The target is a polymerase nucleotidyl transferase domain-containing protein from Mesorhizobium.

Target sequence: MTAGEIAAYLLGCCGSLGRFESYMFGSTLNGIGEDIDILVVGSVGDALSQLKQELQSASECLPLHILYMQSTEVQHTEFVTREKCVPLTQLASSVAV

Starting binder: NLYEITMDSVYALIDKFVEEGMTIEEFKELAKEDAKEEAKKMGSPRMGRVFEMILISFAELEEKKRQ

This is the structural model for those sequences.
Amino acid sequence: MTAGEIAAYLLGCCGSLGRFESYMFGSTLNGIGEDIDILVVGSVGDALSQLKQELQSASECLPLHILYMQSTEVQHTEFVTREKCVPLTQLASSVAV
Amino acid sequence: NLYEITMDSVYALIDKFVEEGMTIEEFKELAKEDAKEEAKKMGSPRMGRVFEMILISFAELEEKKRQ
């Protein structure tokens, strides 16, 4: 699966994912490696707990590595810039029909 | 397979940094060791480096508060 196909799959099977900013980073963006590195940005709460269950189910098909951060933590570390993260929605939109 | 990292792990180590009065250099050594363990658990050197970078970023914030 390409990065775009993975992103579309996750967005489709994890209904709660749209409540969070989510990104892919790491070598899968370049078609290298088997592990899929995902950043989930958002606050702790019931919605995150539901998302974690959905991601657990998706991990049956995909080798997922998930990092959970809040928006202020992402900004402080400059994580999105440093790791060249790409939004899942952007990746999924590149998978044309 | 699912491997998850939360900021709870980061804050637990930052709390240790603060409570024990560690120097920033001592904490950087702790961060390296913990990052190696995370990399091993995940089978991912990248996630180890990511964990270490986050730890150091927050430790530097705490170090500035001390001054």

All structures and binding effects described here come from computational prediction, and none has been measured.

Q: The binder's N1 forms backbone hydrogen bonds with target S59 and L64. What does N1->Q do?

A: Predicted binding stays about the same, so the starting sequence remains the working design. Q1 makes the same bonds, which probably depend little on the side chain.

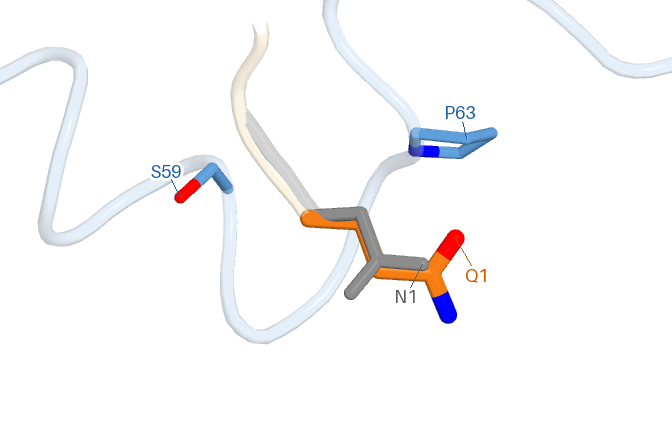
N1->Q beside target S59 and P63, with the old side chain gray, the new one orange and target residues blue. Throughout, dashed lines are the polar contacts of just the one model drawn; the description keeps to bonds found in a majority of the models.

Q: In the binder's strand, E4 hydrogen-bonds to target Y68 and rests against it. How does E4->I fare?

A: It comes out about level in the prediction and is not kept. I4 meets target K52 and I66 instead, while binder L2 gains contact with target L55, and binder T6 with target Y68. The new packing may offset the lost bond.

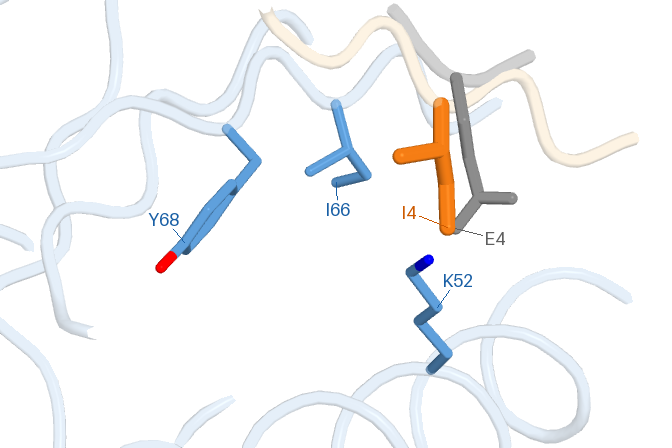
E4->I with target K52, I66 and Y68.

Q: M7, in the binder's first helix, lies against target M69 and E73. What follows from M7->G?

A: The variant is predicted to bind far more weakly, and M7 stays. The binder can no longer be placed reliably on the target. Glycine removes the packing side chain and may also loosen the helix.

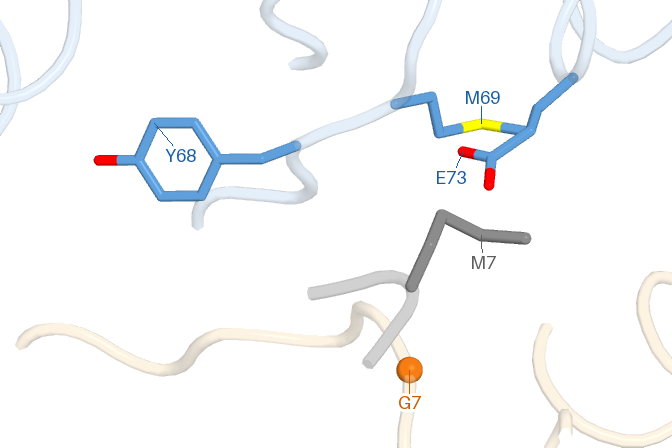
M7->G with target Y68, M69 and E73.

Q: What about M7->Y, at that same contact with target M69 and E73?

A: This is expected to be a far weaker binder and is dropped. Again, no trustworthy arrangement emerges. Taken with glycine, the result suggests that the site needs filling, but by something more flexible than a bulky ring.

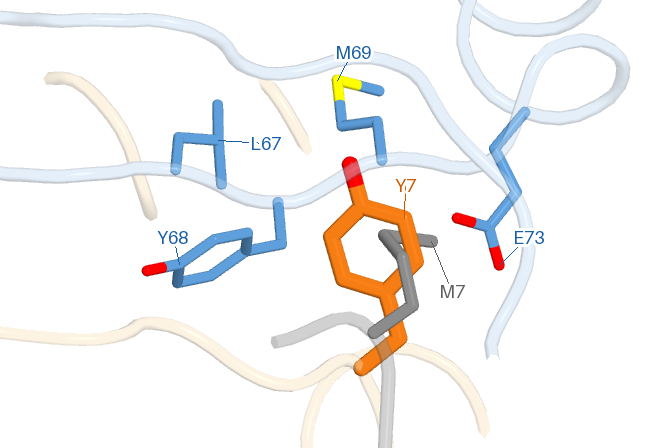
M7->Y with target L67, Y68, M69 and E73.

Q: M47, in the binder's third helix, touches target F25. What is the effect of M47->R?

A: The change comes out behind in the prediction and is discarded. R47 leaves F25 to touch and hydrogen-bond with target H65. Binder S57 gains contacts, but binder I5, M42 and R46 lose some, including I5's backbone bond to target Y68. A charged group may suit the aromatic F25 less well than methionine does.

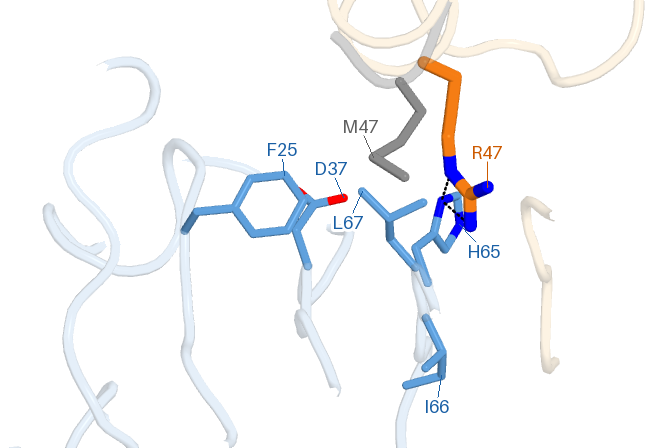
M47->R with target F25, D37, H65, I66 and L67.

Q: The binder's loop residue T6 only grazes target K52 and Y68. Does T6->S matter?

A: Predicted binding hardly moves, and T6 stays. S6 just brushes Y68, so threonine's methyl group seems to contribute little.

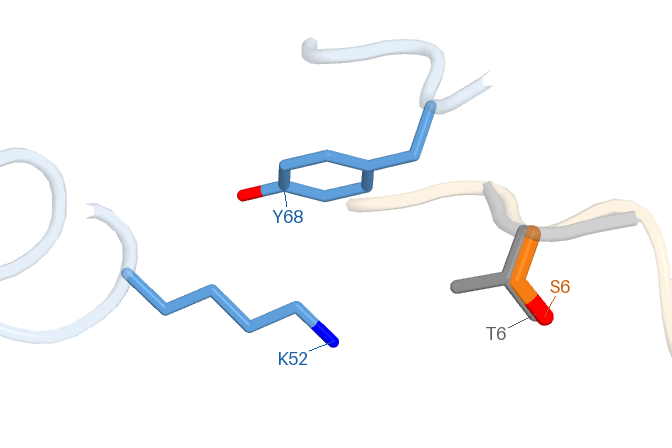
T6->S with target K52 and Y68.

Q: Y3, in the binder's strand, pairs its backbone with target L64 and I66 and leans on target H65. How does Y3->K compare?

A: It is predicted to bind more tightly and becomes the working design. K3 keeps the same contacts, so they do not explain the gain. Its positive charge might suit acidic target residues at the site, such as D35 and D37, though it shows no salt bridge.

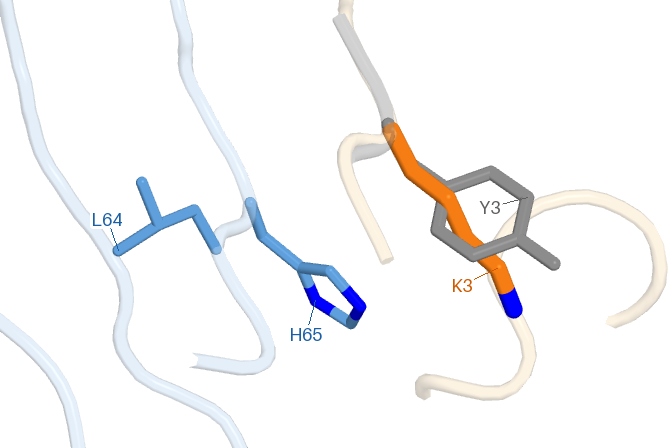
Y3->K with target L64 and H65.

Q: This step returns to binder M47 and its contact with target F25. What does M47->F bring?

A: A weaker binder is expected, so methionine remains. F47 reaches target F25, D37 and H65, but binder I54 loses touch with target L67. Like arginine, the ring may disturb neighboring packing that methionine allows.

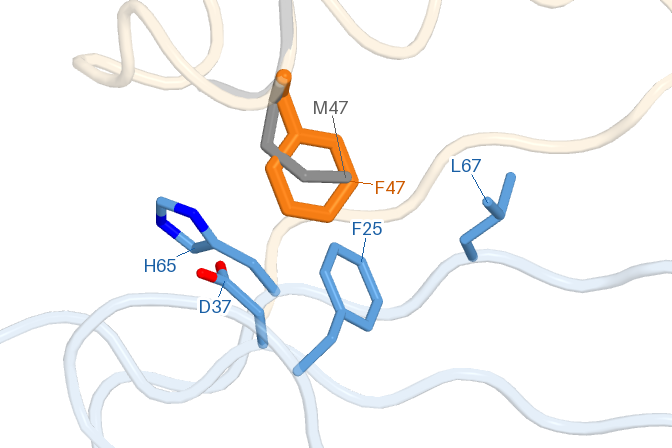
M47->F with target F25, D37, H65 and L67.

Q: Binder K3 now holds the backbone pairing with target L64 and I66 and the contact with H65. What happens with K3->L?

A: It falls behind in the prediction, and K3 is retained. L3 preserves those interactions, but binder M42 and I54 lose their packing against target H65 and L67, respectively, and binder R46 loses its salt bridge to target E83. Since lysine also outdoes tyrosine, this position may prefer a flexible, positive side chain.

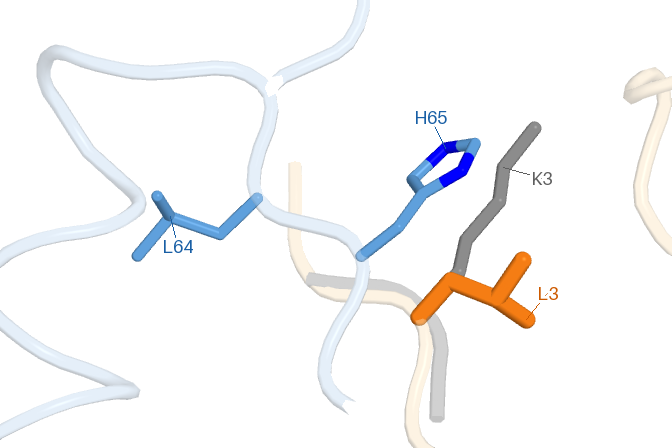
K3->L with target L64 and H65.

Q: R49, in the binder's third helix, can form a salt bridge with target E83. Where does R49->D lead?

A: The design is predicted to bind more weakly and is set aside. D49 has no lasting target contact, binder V50 parts from E83, and binder R46 parts from target F25. Reversing the charge probably turns attraction to E83 into repulsion.

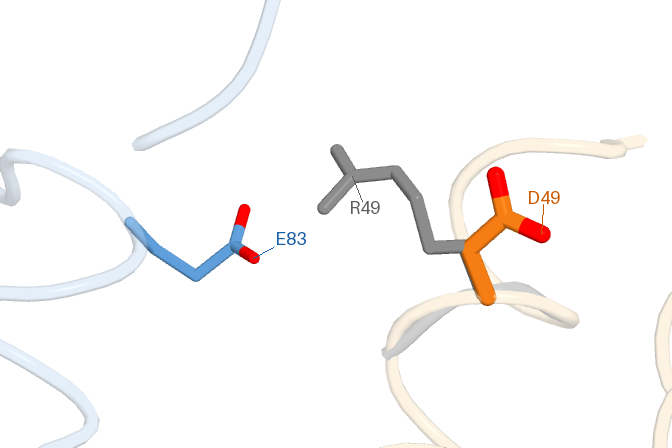
R49->D with target E83.

Q: M42, in the binder's second helix, sits against target H65. How does M42->K do?

A: It is expected to be a weaker binder, so M42 stays. K42 only skims H65, which binder M47 now touches, and binder N1 loses its backbone bond to target L64. Lysine seems unable to reproduce methionine's fit against the histidine ring.

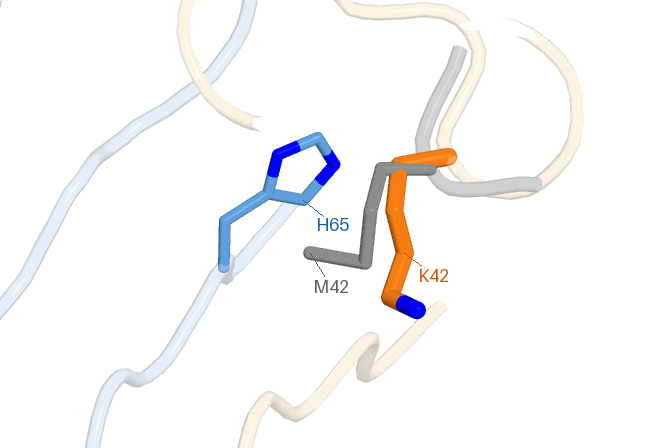
M42->K with target H65.

Q: Next door in that helix, binder K41 has no persistent contact with the target. What does K41->R do?

A: It comes out ahead in the prediction and joins Y3->K in the working design. R41 makes no persistent contact either, so the interface offers no explanation. An effect on the binder's own helix is possible.

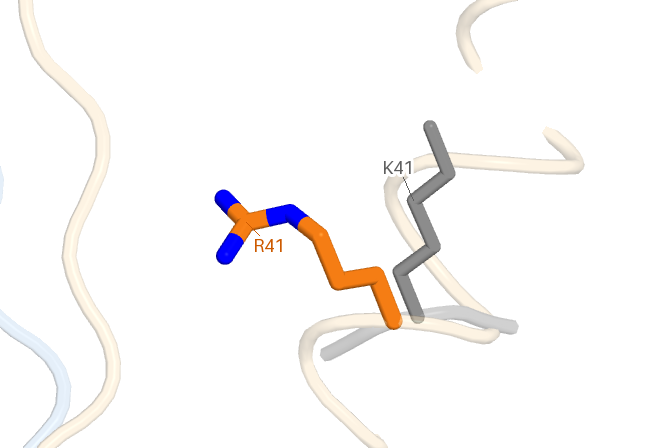
K41->R, with no target residue near enough to show.

Q: Binder I24, also in the second helix, likewise lacks a regular target partner. What comes of I24->L?

A: Binding is predicted to be about the same, and the change is not adopted. L24 finds no partner either, and the fold presumably accepts both similar side chains.

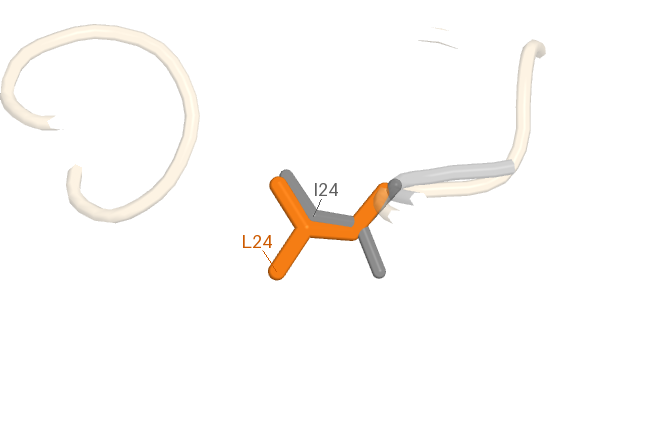
I24->L, with no target residue within drawing distance.

Q: I54, in the binder's third helix, nestles against target L67, T77 and F79. What is the result of I54->S?

A: The variant lands far behind in the prediction and is rejected. S54 makes only a glancing contact with target M69, and binder V50 loses target E83. Small, polar serine probably leaves a largely hydrophobic patch unfilled.

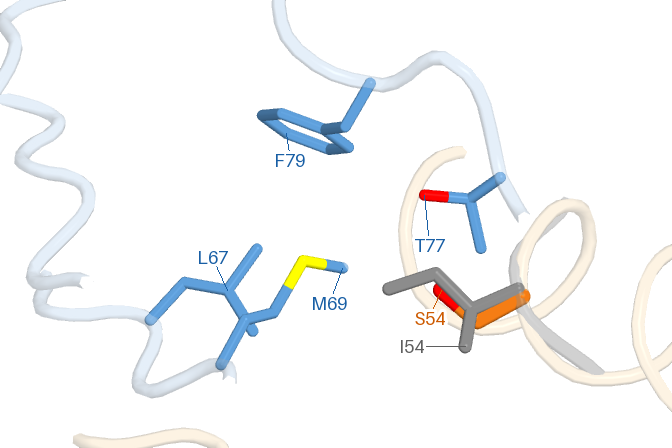
I54->S with target L67, M69, T77 and F79.

Q: L2, in the binder's strand, touches target Q56, S59, L64 and I66. How does L2->K turn out?

A: The prediction is roughly a tie, and L2 stays. K2 holds no stable contact, binder K3 loses its backbone bond to target L64, and binder E4 loses its hydrogen bond to target Y68. New packing of E4 against target I66, and of binder I54 against target M69, may compensate.

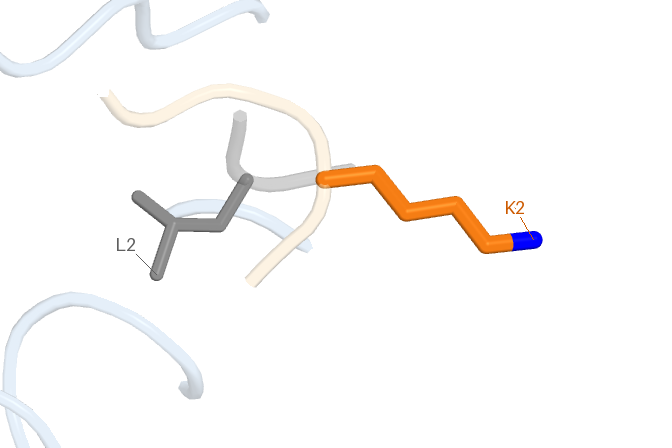
L2->K, with the old binder overlaid on the new pose and no target residue close enough to draw.

Q: Besides resting against target H65, binder M42 makes a backbone hydrogen bond to it. What does M42->L do?

A: It is predicted to bind far more weakly and is not carried forward. L42 keeps the hydrogen bond but loses the packing. As with lysine, the likely cause is a poorer fit against H65, which methionine's long, unbranched, sulfur-containing side chain can lie along.

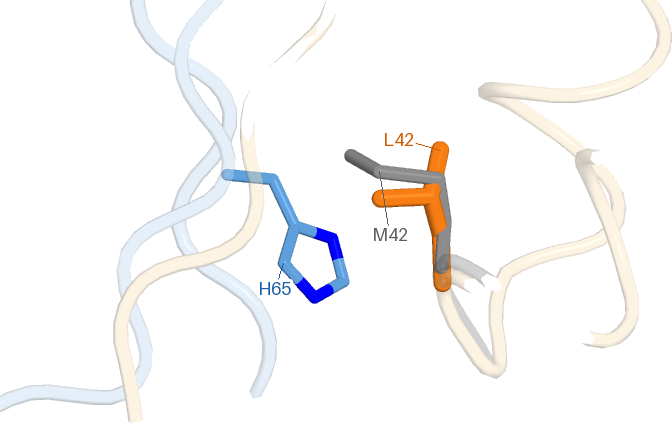
M42->L with target H65.

Q: S57, in the binder's third helix, has a backbone hydrogen bond with target H76. What follows from S57->T?

A: This step leaves predicted binding essentially unchanged, and S57 stays. T57 trades that bond for contact with target T77, while binder Y11, I54 and F58 lose packing against target E73, F79 and H76, respectively. The contacts do not explain why these losses cost so little.

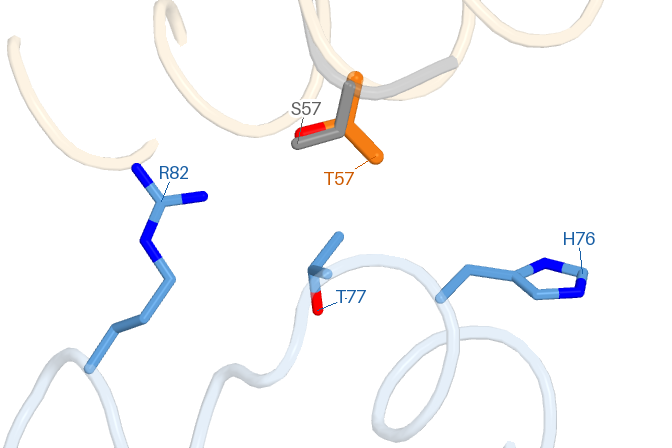
S57->T with target H76, T77 and R82.

The best design overall carries Y3->K + K41->R. Its interface is modelled with confidence, and it is expected to be a far stronger binder than the starting design.

Final binder: NLKEITMDSVYALIDKFVEEGMTIEEFKELAKEDAKEEAKRMGSPRMGRVFEMILISFAELEEKKRQ

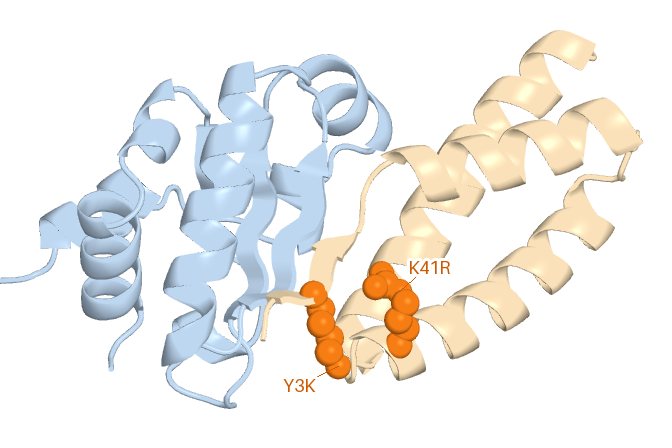
The whole final complex, with the target pale blue, the binder pale orange and the side chains from Y3->K + K41->R as orange spheres.

Against this target, the predictions favor a binder strand whose positions 3 and 5 pair through the backbone with target L64, I66 and Y68, supported by hydrophobic side chains from the helices. The most sensitive binder residues tested are M7 against target M69 and E73, M42 against target H65, and I54 against target L67, T77 and F79. Methionine is also preferred at binder position 47, against target F25.

Positive side chains are favored at binder positions 3 (lysine), 49 (arginine, near target E83) and 41 (arginine over lysine, for unclear reasons). Binder positions 1, 2, 4, 6, 24 and 57 each tolerate the one change tried. The predictions argue against glycine or tyrosine at 7, lysine or leucine at 42, arginine or phenylalanine at 47, serine at 54, aspartate at 49, and leucine or tyrosine at 3.